Interviewer: What is the target?

Designer: It is ParE, a plasmid stabilization system protein from Treponema. The binder is a nanobody.

Interviewer: Here are the sequences, each numbered sequentially rather than by an antibody scheme.

Target: MNNFKVSYTKKAEADLDRIYDFVANEYHNLNAAVRLLQQLTKAVDDLSFMADSYHHFQEEPYLSEGIRYFSEGKYSVFYKIIDDTAYVIRIVPGAIDLLKALSEIV

Starting nanobody: QVQLQESGGGLVQAGGSLRLSCAASGSISSARIMGWYRQAPGKEREFVAAIRRSGRLDYADSVKGRFTISRDNAKNTVYLQMNSLKPEDTAVYYCAVLLRYESSKLYWGQGTQVTVSS

Computed backbone of the complex, before any changes:
Amino acid sequence: MNNFKVSYTKKAEADLDRIYDFVANEYHNLNAAVRLLQQLTKAVDDLSFMADSYHHFQEEPYLSEGIRYFSEGKYSVFYKIIDDTAYVIRIVPGAIDLLKALSEIV
Amino acid sequence: QVQLQESGGGLVQAGGSLRLSCAASGSISSARIMGWYRQAPGKEREFVAAIRRSGRLDYADSVKGRFTISRDNAKNTVYLQMNSLKPEDTAVYYCAVLLRYESSKLYWGQGTQVTVSS
């Protein structure tokens, strides 16, 4: 089993802040927002042993750049592996235009 | 990992004020969420106030205008200023922190009792 370090980019951190703010504002339920963040960050922590198991994103140039992704609930998590580290690049709602969301990393 | 210790609770007459403090054993400057919850006997723990990483403040409707949350990153401390206290504010108050991305765990303090007598 491969072990990976897990790191968030600044963009991924901002994505998590936006997700929290959206849930907290929309539903007036800070407990639900906290639980969602815990769910997402736990799934990301599992990349420490799962990073090489998820599919590559099939659109160029992201495929050639080694961008991988998985779904957790209603969200897609995008990351890439460099050496022994999985770098989380974006965490976005599944209904969002994924090519537009990814365009900020190329 | 962080440990949280609340202080400043006690007995106060209705209309009075208390200031709760929550000292953290590690840095909270990167905390995604810092806040206060409370639990009265026989009731579920309920949200009171929080500071988001953005600096935005959130308050339960029952405390808006009376309670103010703040933090001092240099002291690794979060505060809850409670004014115009009412008997229904009587509860154990818990500090809570969610750290960024290296932990899926919500950290809780041990709680401090606030009792508001009429």

Where is the site?

Designer: Mostly on the target's helices, including acidic E13, D17, D21 and D45, hydrophobic Y20, L30, V34 and L37, and polar Q38 and T41. Its strands contribute V6 and Y8. All structures and binding effects here are computed estimates that only experiments could confirm.

Interviewer: Take Y101F, in the nanobody's CDR3. Is that a gain or a loss?

Designer: Seemingly neither; the prediction is a wash. The tyrosine rests against target Y8, while phenylalanine only grazes target D45. The hydroxyl appears dispensable, and the starting sequence remains the working design.

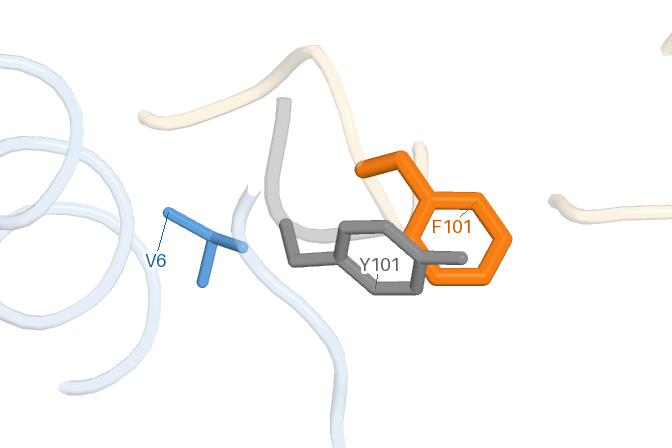
Y101F near target V6, with the old binder laid onto the new pose, the old side chain gray, the new one orange and target residues blue. The close-ups each come from a single predicted structure, whose polar contacts are dashed; only those that persist from model to model count as bonds in the text.

Interviewer: Is S104G, also in CDR3, a stronger binder than the working design?

Designer: Yes, it is predicted to be far stronger. Glycine gives up serine's contact with target K42 but keeps the backbone hydrogen bond to target Q38. Elsewhere, binder R32 gains a hydrogen bond to target T41, and binder R52 a salt bridge to target D17. Removing the side chain may let the loop settle closer. We carry S104G forward.

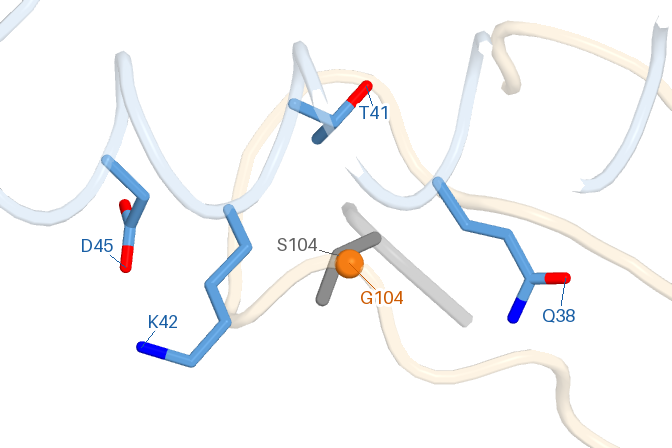
S104G with target Q38, T41, K42 and D45.

Interviewer: Should I prioritize R32N, in CDR1?

Designer: No, predicted binding falls. Asparagine keeps the hydrogen bond to target T41 but loses arginine's salt bridge to target E13 and its contact with L37. Binder R53 takes over the bridge and binder R100 meets target Y8, apparently without making up the difference. The change is dropped.

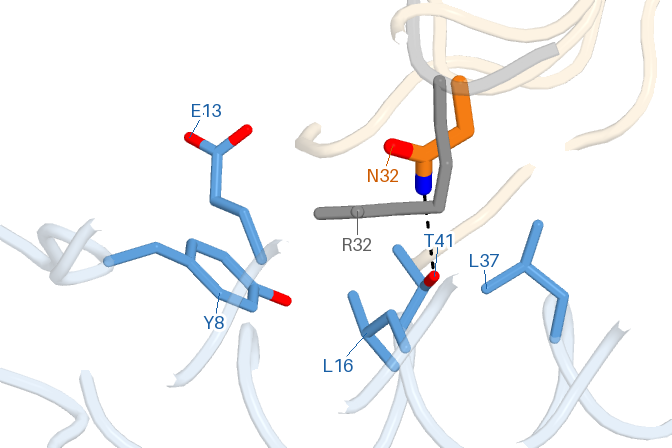
R32N with target Y8, E13, L37 and T41.

Interviewer: True or false: D58I, in CDR2, strengthens binding.

Designer: False; predicted binding is far weaker, and no reliable pose emerges. The aspartate hydrogen-bonds to target Y20 and lies against Y20 and L30. Isoleucine removes a possible repulsion from target D21, but cannot make that hydrogen bond, which may be part of the cost. Aspartate stays.

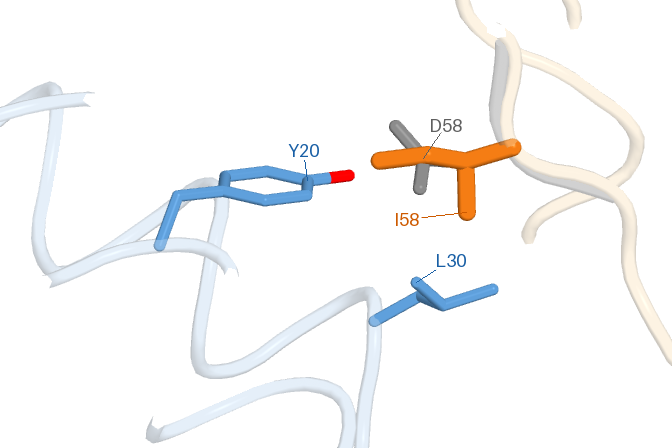
D58I laid onto the earlier pose, with target Y20 and L30.

Interviewer: What is the net effect of I33L, in CDR1?

Designer: A predicted gain. Isoleucine touches target Y20 and L37, whereas leucine keeps only Y20, and binder L106 picks up target Q38. Those contacts don't clearly explain it, though leucine's different branching may fit this hydrophobic surface more comfortably. I33L joins the working design.

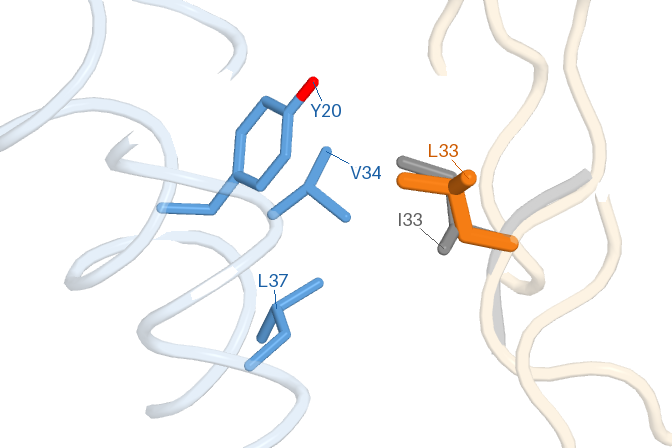
I33L with target Y20, V34 and L37.

Interviewer: In your view, is D58N a gain or a loss?

Designer: Seemingly a loss, going by the prediction. Asparagine preserves the hydrogen bond to target Y20 and the contacts with Y20 and L30, and it removes the like charge near target D21. The contacts leave the loss unexplained, but keeping that hydrogen bond is evidently not enough. We keep aspartate.

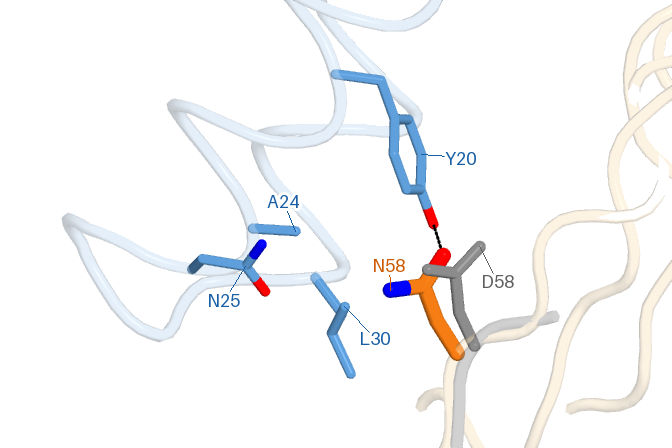
D58N with target Y20, A24, N25 and L30.

Interviewer: With L33 in place, does R32N bind more strongly than the working design?

Designer: No, the two are predicted to be about equivalent. Asparagine holds target T41 but gives up Y8, E13 and L37. Binder R53 bridges to E13, binder L33 reaches L37, and binder L98 meets T41, while binder Y101 and L106 lose contacts. Neighbors may compensate better than before, so a change's cost can depend on its surroundings. The working design is unchanged.

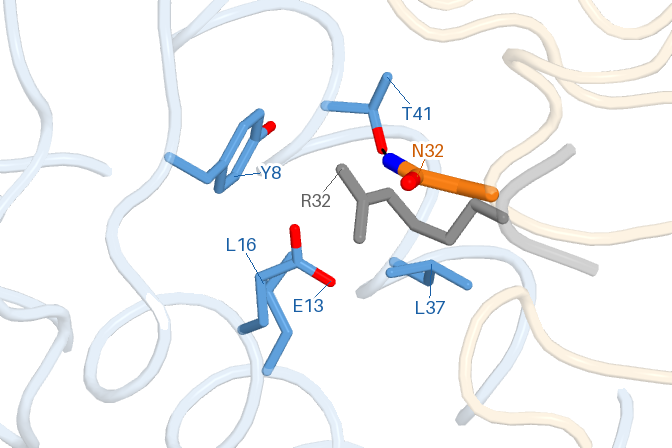
R32N with target Y8, E13, L16, L37 and T41.

Interviewer: Should I prioritize R32N+R53Y+Y101F+S103H, spanning all three CDRs?

Designer: Yes, predicted binding rises. Binder N32 keeps target L37 and T41 while releasing Y8 and E13. In CDR2, Y53 leans against target E13, which the arginine only brushed. Binder F101 keeps target V6 and trades Y8 for D45. Binder H103 hydrogen-bonds to D45 through both backbone and side chain, where serine was hardly in contact.

Binder L33 and L98 also gain contacts, while L106 loses some. The bonds to D45 plausibly help, since histidine can donate to a carboxylate, but no single change can take the credit. All four are carried forward.

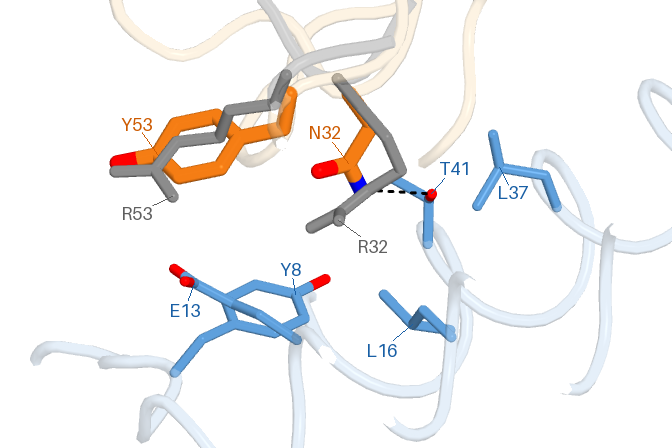
R32N+R53Y with target Y8, E13, L37 and T41.

Interviewer: True or false: G104W strengthens binding.

Designer: False; modelled binding gets far weaker. Glycine's backbone bond to target Q38 disappears and the nanobody adopts a different pose, with tryptophan against target L16, D17, Y20 and L37 and hydrogen-bonded to D17. Probably the large ring cannot fit where glycine sat, so these contacts come at the expense of the original arrangement. Glycine stays.

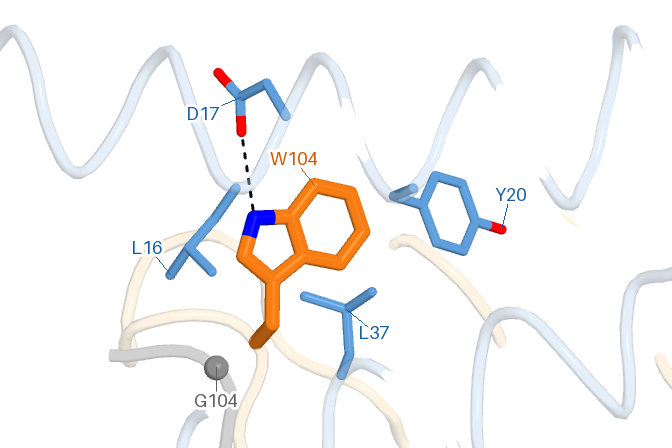
G104W with target L16, D17, Y20 and L37, the old binder laid onto the new pose.

Interviewer: What is the net effect of R52N, in CDR2?

Designer: A large predicted loss, with no dependable pose. The arginine forms salt bridges with target D17 and D21, hydrogen-bonds to the backbone of D17 and lies along Y20. Short, neutral asparagine probably cannot replace that reach and charge. We retain R52.

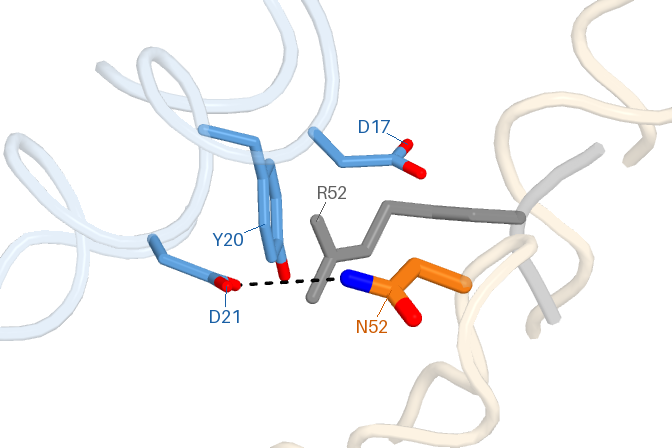
R52N with target D17, Y20 and D21.

Interviewer: Is Y53S+L98I+R100T+G104E a gain or a loss?

Designer: Seemingly a heavy loss, and the prediction settles on no trustworthy pose. In the working design, Y53 touches target E13, L98 sits against target L37, Q38 and T41, and R100 meets target Y8 and bridges to E13. Losing that charge could hurt, as could crowding position 104 with glutamate, but the effects can't be separated. None is kept.

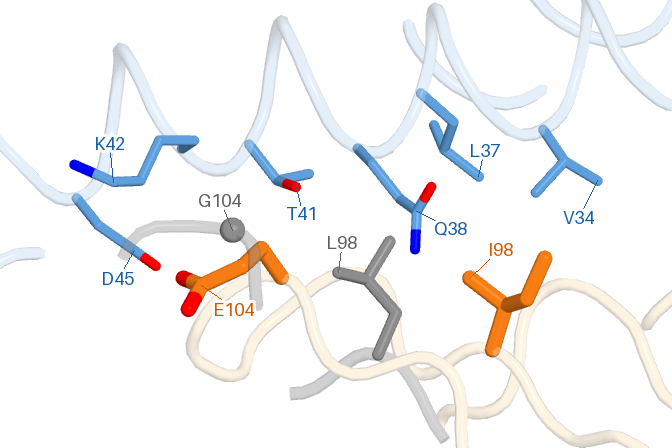
G104E+L98I with target L37, Q38, T41, K42 and D45.

Interviewer: Is R52K+D58S+L98I+F101L a stronger binder?

Designer: No, it is expected to be far weaker, and its placement is uncertain. Lysine keeps the charge but lacks arginine's broad hydrogen-bonding group for target D17 and D21. The other changes alter residues touching target Y20, L30, L37 and V6. Any could contribute, so lysine alone remains untested. The set is dropped.

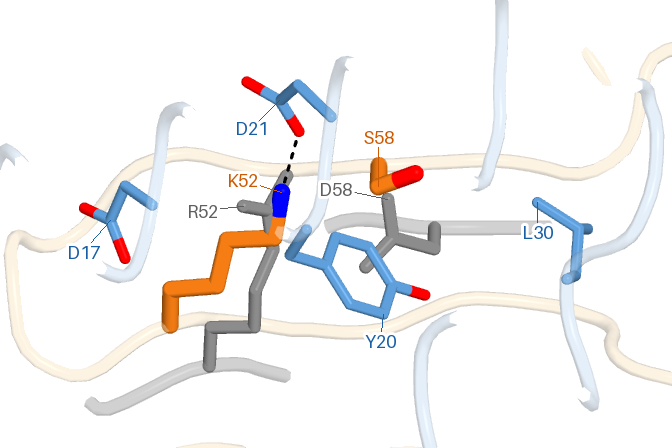
R52K+D58S with target D17, Y20, D21 and L30.

Interviewer: Should I prioritize M34A, in CDR1?

Designer: There is no particular reason to; predicted binding is about the same. Neither residue makes lasting contact with the target. Binder residues 101 to 103 rearrange their contacts with target D45, with no apparent benefit. Methionine stays.

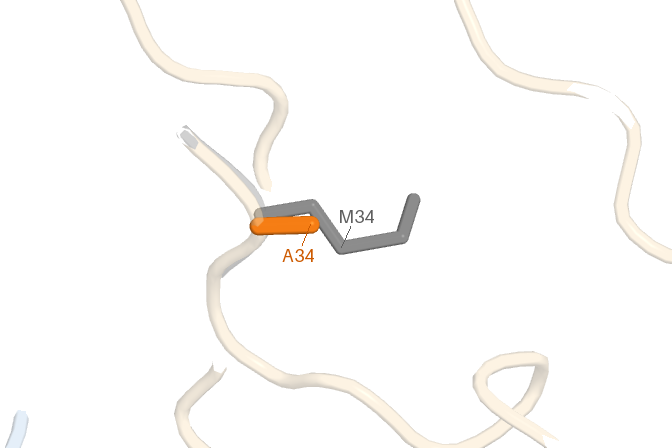
M34A, with no target residue close enough to draw.

Interviewer: True or false: R52G strengthens binding.

Designer: False; computed binding falls sharply, without a credible pose. Glycine offers no side chain to pair with target D17 and D21 or to cover Y20. Together with the asparagine result, this suggests the arginine is an anchor, and it stays.

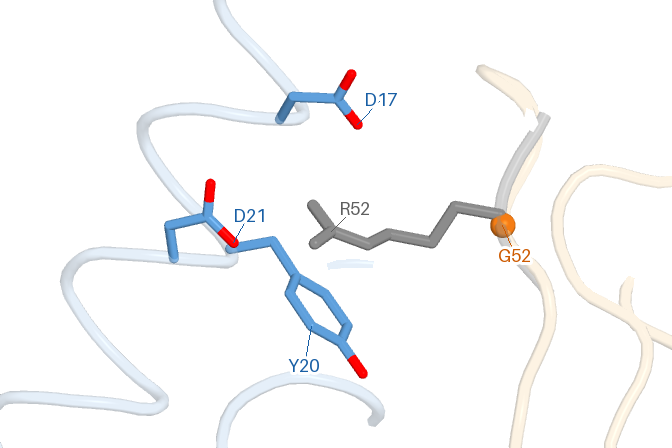
R52G laid onto the earlier pose, with target D17, Y20 and D21.

Interviewer: What is the net effect of S29A, in CDR1?

Designer: Essentially none is predicted. Neither serine nor alanine steadily engages the target. Binder R100 and H103 add contacts with target E13 and D45, respectively, but these are partners they already had. We keep serine.

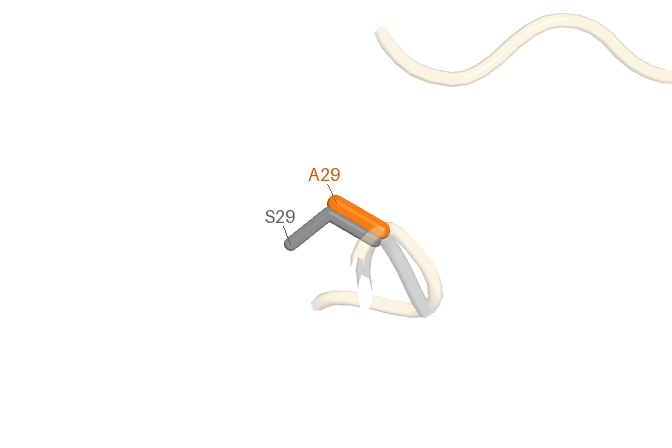
S29A, with no target residue near enough to show.

Interviewer: Is Y53R+R56Y+D58I+L106T a gain or a loss?

Designer: Seemingly a large loss, with no convincing pose in the prediction. The set removes binder R56, which bridges to target D17 and D21, and replaces the tyrosine beside target E13. Binder L106 only skims target Q38. D58I was very costly alone in an earlier design and may be enough to explain this, so the others can't be judged individually. None is adopted.

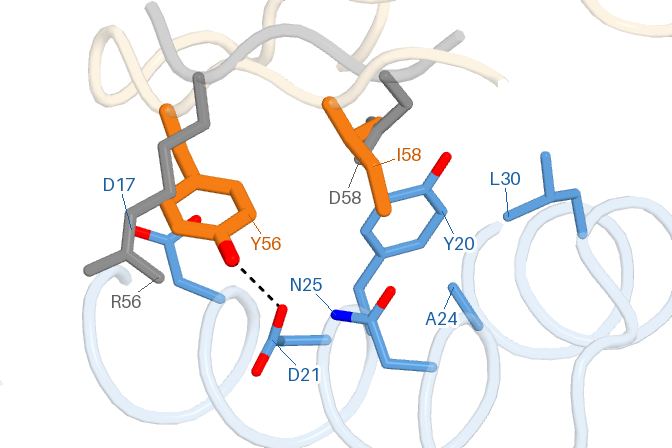
D58I+R56Y with target D17, Y20, D21 and L30.

Interviewer: Which design comes out best overall?

Designer: The one carrying R32N+I33L+R53Y+Y101F+S103H+G104 in place of the starting residues, with that glycine coming from S104G. It is predicted to bind far better than the start, and its modelled interface is confident.

Final nanobody: QVQLQESGGGLVQAGGSLRLSCAASGSISSANLMGWYRQAPGKEREFVAAIRYSGRLDYADSVKGRFTISRDNAKNTVYLQMNSLKPEDTAVYYCAVLLRFEHGKLYWGQGTQVTVSS

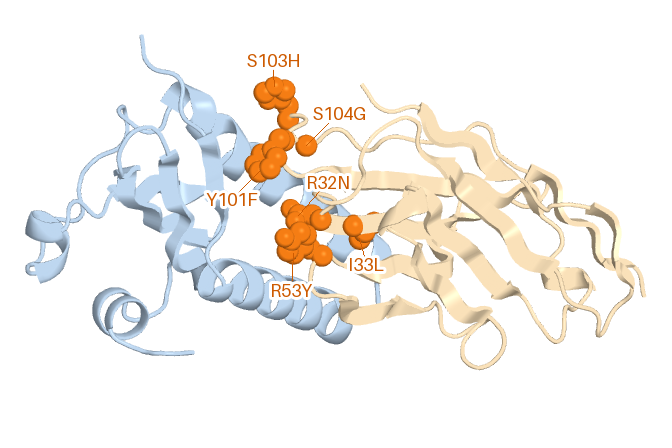
The final complex, with the target pale blue, the binder pale orange and the side chains that differ from the start as orange spheres.

Interviewer: What does this target want from a binder?

Designer: The predictions favor positive charge facing its acidic helix. Binder R52 and R56 pair with target D17 and D21, and binder R100 with target E13, though only R52 is tested alone. They also favor aspartate at binder position 58, beside target Y20, despite the nearby like charge.

Binder F47, L33 and L98 provide hydrophobic cover for target L30, V34 and L37, with leucine preferred to isoleucine at 33. Glycine at 104 is the clearest single gain, probably because it lets the backbone approach target Q38 unhindered. Binder N32, Y53, F101 and H103 are favored as a group, offering hydrogen bonds to target T41 and D45 and rings against target E13 and V6.

The predictions argue against bulk at binder position 104, short neutral residues at 52, and isoleucine or even asparagine at 58. Alanine at 29 or 34, away from the target, offers no expected benefit.